# Editing a minibinder against a TetR-family regulator

A tryptophan sits on a loop of the target, a TetR-family regulator from Enterobacterales, beside helices rich in hydrophobic side chains. This was the site for an 88-residue helical minibinder.

Target sequence: MPKPEYSQCLTTSSSMQEKIKDITHNLLIAHGYHKTTFGVIAKALQITTTNIHYHFGNKNHLVEIVVREYVAEAKKNHSIIWLDTTTLEQKVAQVVAYNYRLYRKYNPDDKGRHPWSLIGRLLLESDVLSDAAYRSLASFTQTMYDVISQAVEYAWQQG

Starting binder: MSELTKKLKIIKEKLQKLKILDNSEDAEEEIEKLEDEIDEDIDELSDIEEGVDKEIVIKMIIFMPFMSGRQFFKAAKVIEVLFKKLKK

Predicted starting complex, target first:
Amino acid sequence: MPKPEYSQCLTTSSSMQEKIKDITHNLLIAHGYHKTTFGVIAKALQITTTNIHYHFGNKNHLVEIVVREYVAEAKKNHSIIWLDTTTLEQKVAQVVAYNYRLYRKYNPDDKGRHPWSLIGRLLLESDVLSDAAYRSLASFTQTMYDVISQAVEYAWQQG
Amino acid sequence: MSELTKKLKIIKEKLQKLKILDNSEDAEEEIEKLEDEIDEDIDELSDIEEGVDKEIVIKMIIFMPFMSGRQFFKAAKVIEVLFKKLKK
Repeated sequence: MPKPEYSQCLTTSSSMQEKIKDITHNLLIAHGYHKTTFGVIAKALQITTTNIHYHFGNKNHLVEIVVREYVAEAKKNHSIIWLDTTTLEQKVAQVVAYNYRLYRKYNPDDKGRHPWSLIGRLLLESDVLSDAAYRSLASFTQTMYDVISQAVEYAWQQG
Repeated sequence: MSELTKKLKIIKEKLQKLKILDNSEDAEEEIEKLEDEIDEDIDELSDIEEGVDKEIVIKMIIFMPFMSGRQFFKAAKVIEVLFKKLKK
């Protein structure tokens, strides 16, 4: 029997599950929920739709996972900025820099013609999302309100 | 509505117009004019001597992540102005 692939993953390889999630993330931003189909994903990765079904079952489940993981990472990155001991002006500058980096990933020509925010894109399509995906998106908004309020309250008390 | 709140509403409406124009062909001159108007409105906002409650600053910061690429630099300038106007 060959050695388990996870031993080699310690060296940098992405699993097929991770590749499917990564491409789904990018397609959701670029094209939205309806146009992000297993057929499109399978073609982009040169795999079968059966392979995607094996890993994720259905589109709603794949999207729930992608949204949940993105929201968890976004909450973490934003909370680090907002809850740091930096000034409010420094926090705003860091959030601008973070968003500008994401923006440039999808707009390398700096012309602003392409969507770049998964959360912004999917909130416009919230009526077609599963309840679990929608609750994940809503939890991001609530967490941002909470950490931003704390940062502004701290700055207000200093002034 | 206070003078400061009216000016903020005008700025937010112009930022939304800027987003619509970004998707239009041959709108470069109109975009530049609107950007200049927004900059002037931000300068006027800075000159208003009225202070702001923290809730206004929070709402503007929360609005920022939903902006297009051109808008968030202008929104950041608005937030910096509002932060200097925070009242105790």

All structures and binding outcomes here came from computational prediction, not experiment. Each mutant was built on, and compared with, the best design so far, called the incumbent. Edited positions always belong to the binder.

## I62T + F66V

In the binder's third helix, I62 lay against target Y145, and F66 against target G120 and L123. For binding, the pair was predicted to be neutral, so the incumbent stayed. T62 still met Y145 and V66 still met L123. Contacts lost elsewhere may have been offset by new ones, including a salt bridge from binder E28 to target R113.

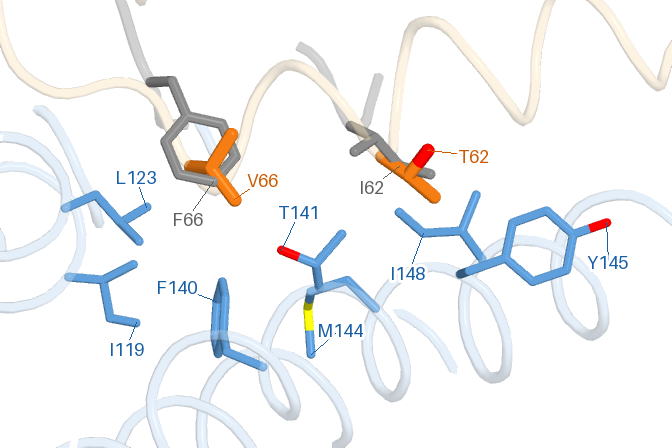
I62T + F66V near target L123 and Y145, with old side chains gray, new ones orange and target residues blue. Each close-up shows one of several predicted models, with close polar atoms joined by dashes; the discussion ignores those that don't recur across predictions.

## V57N + A76V

V57, in the third helix, had no stable partner, while A76, in the fourth, grazed target V92 and V96. Introducing both edits lowered the predicted affinity, and they were dropped. V76 settled against V96, and N57 found no partner. The contacts did not explain the loss, though asparagine's weak helix propensity may have contributed.

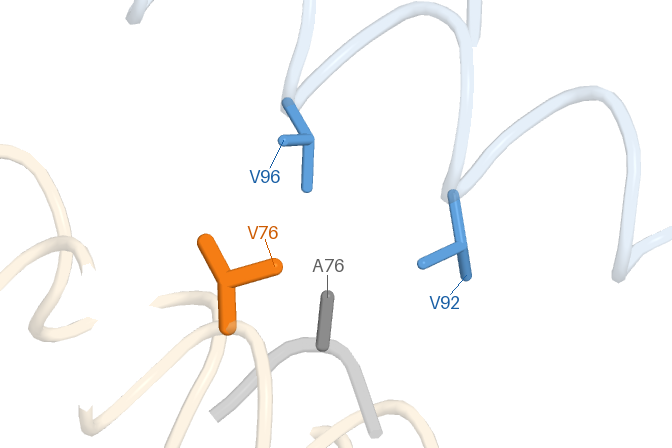
A76V beside target V92 and V96.

## K87L + K88R

Both lysines, at the binder's tail, only brushed target W156. The mutant was rated probably indistinguishable from the incumbent in affinity and was set aside. L87 still skimmed W156 and R88 held nothing steadily, suggesting that the tail contributed little.

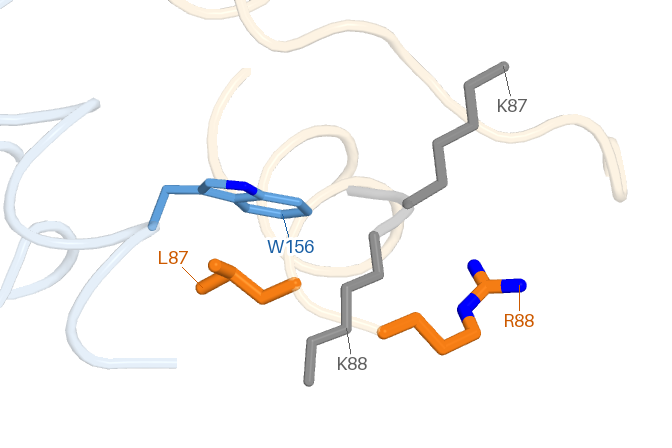
K87L + K88R near target W156.

## K54E

K54, in the third helix, formed a salt bridge with target E153. With the charge reversed, the complex was predicted to form about as readily, leaving the incumbent in place. E54 merely grazed target V152, so the bridge was apparently dispensable.

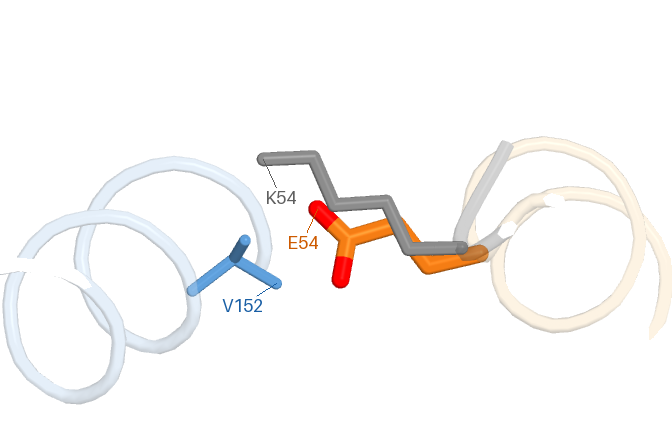
K54E beside target V152.

## I58A

I58, one helical turn along, nestled against target Y145, I148 and V152. The modelled grip of the I58A mutant loosened, and it was discarded. No reliable bound arrangement emerged. Alanine was probably too small to cover this hydrophobic patch.

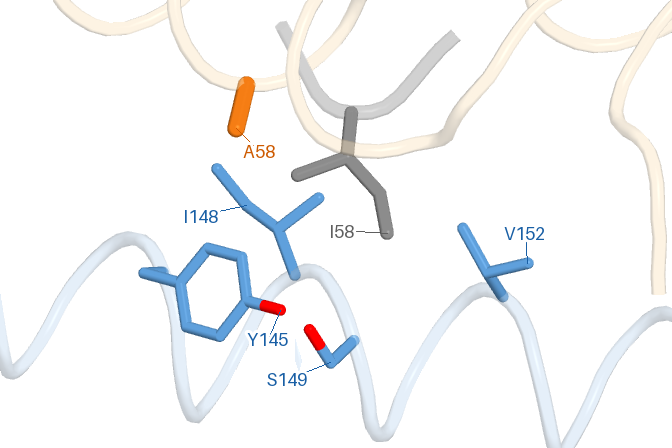
I58A with target Y145, I148 and V152.

## D26A + K54Y

Loop residue D26 had no lasting target contact, and K54 still paired with target E153. Relative to the incumbent, this mutant's predicted affinity rose sharply, and it became the new incumbent.

A26 remained uninvolved, while Y54 rested on target L88 and V152, hydrophobic surfaces suited to an aromatic ring. Binder E28 bridged to target R113, and binder P65 gained a backbone hydrogen bond with target G120, but each contact had also appeared in a neutral mutant. The tyrosine was therefore the likelier cause, although neither edit was tested alone.

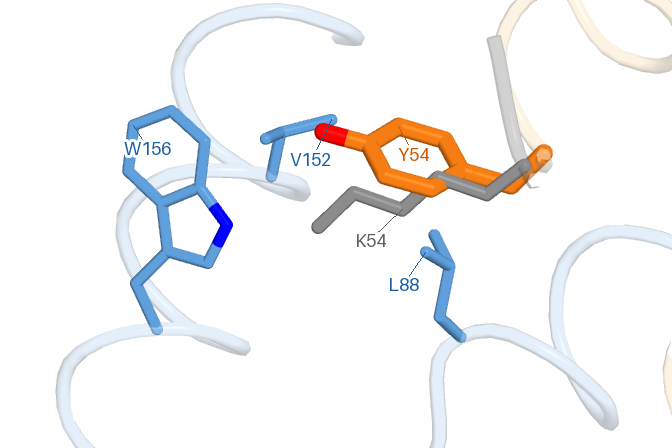
K54Y among target L88, V152 and W156.

## F83R

F83, in the fourth helix, leaned on target E89 and V92. For binding, F83R was predicted to be strongly beneficial, and it joined D26A + K54Y in the incumbent.

R83 kept both contacts, reached target A93 and formed a salt bridge with E89. Arginine probably suited this mixed surface because its hydrocarbon stem could pack while its charged tip paired with the acid. Binder V57 also gained contact with V92, and binder L86 with E89.

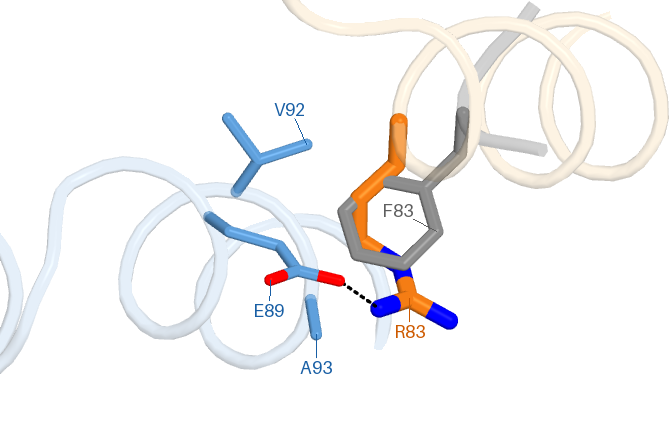
F83R with target E89, V92 and A93.

## P65M

P65, late in the third helix, touched target I119 and made backbone hydrogen bonds with target S117 and G120. Introducing P65M greatly lowered the predicted affinity, so proline stayed. The binder shifted: M65 lay against target H78 and V95, and binder Y54 left target L88. The compact, rigid proline had probably positioned the backbone for those hydrogen bonds.

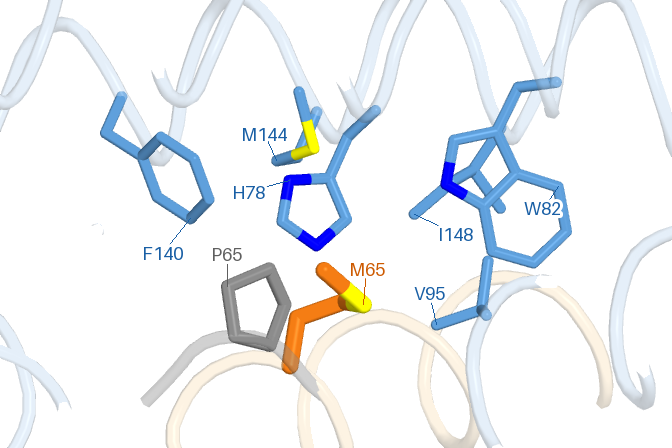
P65M near target H78 and V95.

## E28D

E28, in the second helix, held the salt bridge to target R113. E28D was judged likely to bind much like the incumbent and was not kept. The shorter aspartate hardly reached R113, suggesting that this bridge added little.

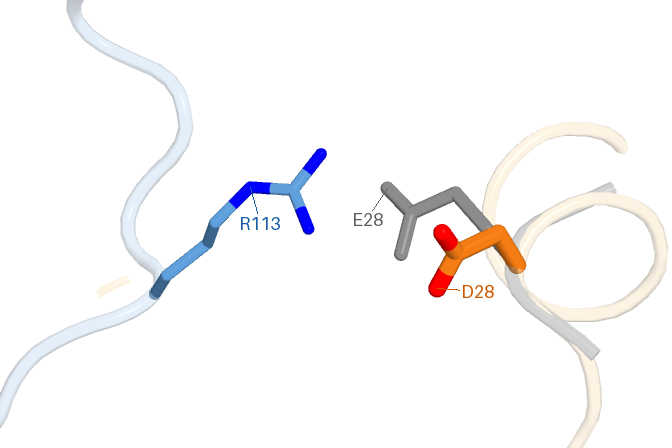
E28D opposite target R113.

## E28Q + R83Y

E28 paired with target R113, and R83 with target E89. With both edits, the complex was predicted to form less readily, and the incumbent stood. Q28 had no steady partner. Y83 touched target V92 and hydrogen-bonded to the backbone of A93, but could not replace the salt bridge. The tolerance for E28D pointed to position 83 as the likelier cause, without isolating it.

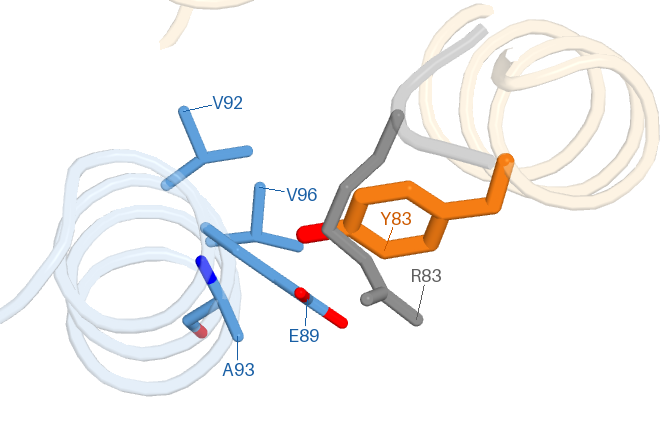
R83Y with target E89, V92 and A93.

## F73M

F73, in the fourth helix, contacted target Y100, Y103 and D110. The mutant's modelled grip neither tightened nor loosened, and F73 was retained. M73 lay along target D110 and K111, while binder A76 picked up Y100, perhaps compensating for the lost aromatic packing.

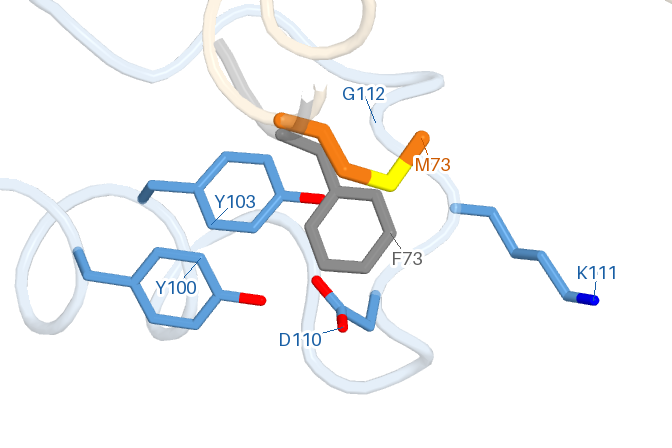
F73M near target Y100, Y103, D110 and K111.

## E25G + E28D

Loop residue E25 had no regular partner, while E28 bridged to target R113. Relative to the incumbent, predicted affinity was neither raised nor lowered, and the pair was left behind. G25 stayed uninvolved and D28 again only grazed R113, consistent with a permissive edge of the interface.

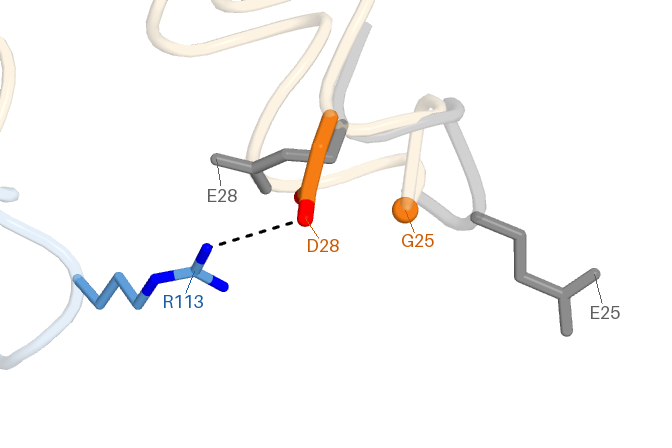
E25G + E28D with target R113.

## I62F + F66H

I62 sat against target Y145 and I148, and F66 against target L123. For binding, these edits were computed to be neutral and were not adopted. F62 spread over target T141, M144 and Y145, while H66 touched its neighbours only lightly. Either both positions were tolerant, or a gain at one masked a loss at the other.

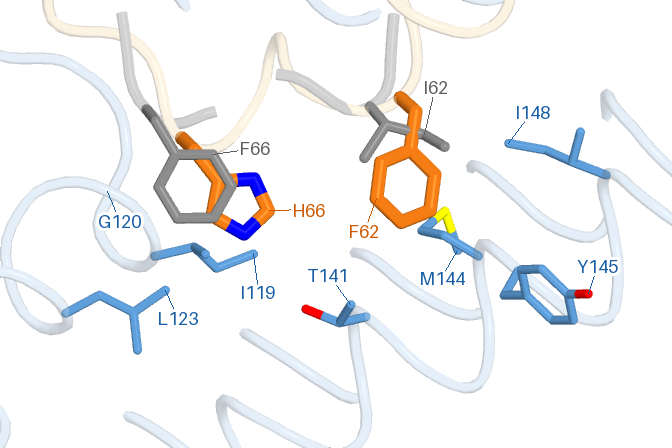
I62F + F66H among target L123, T141, M144 and Y145.

## M64N + P65S

M64 rested on target V96 and N99, next to P65 and its bonds to target S117 and G120. Introducing the pair cut the predicted affinity severely, and it was rejected. The binder could not be placed with confidence. Small polar residues plausibly sacrificed both methionine's packing and proline's rigidity, but their shares could not be separated.

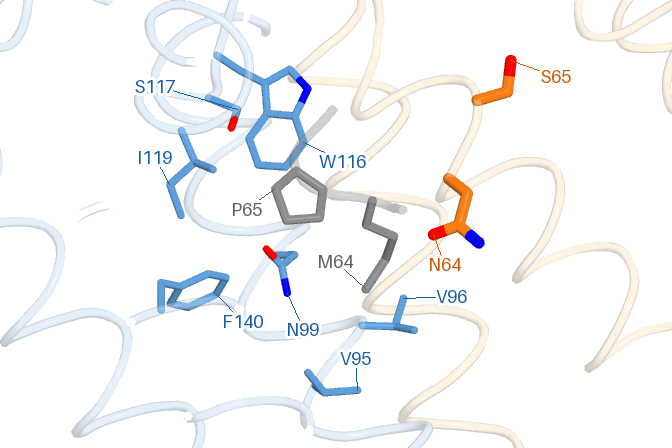
M64N + P65S overlaid on the incumbent's pose near target V96, N99, S117 and I119.

## P65V + S68A

P65 lay against target I119, and S68, in the following loop, brushed target W116. This mutant was rated probably a far looser binder than the incumbent and was abandoned. Again no trustworthy pose appeared. Valine is close to proline in size but lacks its ring, hinting that backbone shape mattered, although S68A could have contributed.

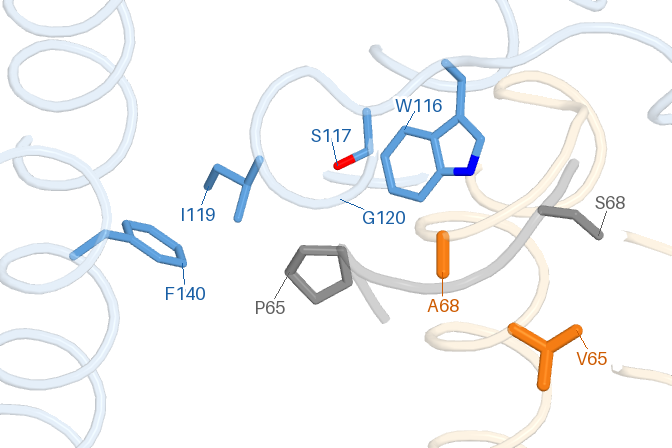
P65V + S68A overlaid on the incumbent's pose near target W116, S117 and I119.

## S68A

Here S68, with its light touch on target W116, was changed alone. The complex was predicted to form less readily, so serine stayed. A68 still grazed W116, leaving the loss unexplained by contacts, though the hydroxyl may have steadied the binder's loop. The milder drop suggested that P65V had added damage of its own in the previous mutant.

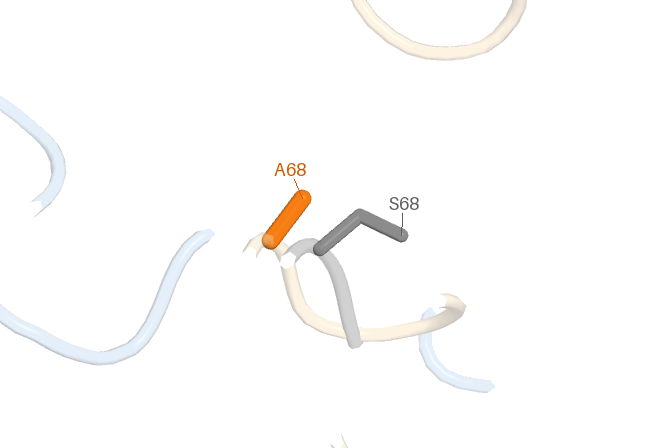
S68A, with no target residue close enough to be drawn.

## P65N + R83Y

P65 bonded to target S117 and G120, while R83 paired with target E89. The mutant's modelled grip loosened drastically, and the incumbent remained. The binder moved, leaving N65 barely in reach of target H78, F140 and M144, and Y83 against target L88. The shift resembled that of P65M, implicating the lost proline, though R83Y probably cost something too.

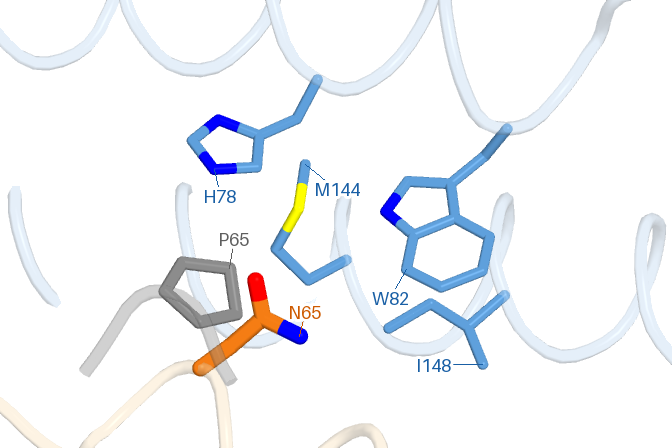
P65N near target H78 and M144.

## What this target wants from a binder

The best design carried D26A + K54Y + F83R. It was predicted to bind far better than the start, with a confidently modelled interface.

Final binder: MSELTKKLKIIKEKLQKLKILDNSEAAEEEIEKLEDEIDEDIDELSDIEEGVDYEIVIKMIIFMPFMSGRQFFKAAKVIEVLRKKLKK

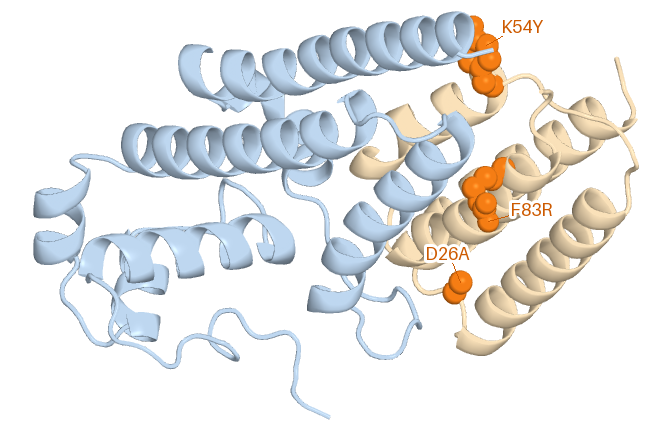
The final complex, with the target pale blue, the binder pale orange and side chains that differ from the start as orange spheres.

The predictions favored a hydrophobic face on the binder's third helix, with tyrosine at 54 against target L88 and V152, and a side chain larger than alanine at 58 against target I148. They favored arginine at 83, packing beside target V92 while pairing with E89. They also favored proline at 65, against target S117, I119 and G120, and serine at 68. Binder I61, M64, F72 and I79 supplied further packing, but none was tested alone.

Positions 25, 28, 62, 66, 73, 87 and 88 accepted some substitutions without predicted gain. The changes to avoid were shrinking I58, removing the S68 hydroxyl, combining V57N with A76V, and probably replacing R83 with an aromatic residue. Above all, every mutant lacking P65 was predicted to bind far more weakly.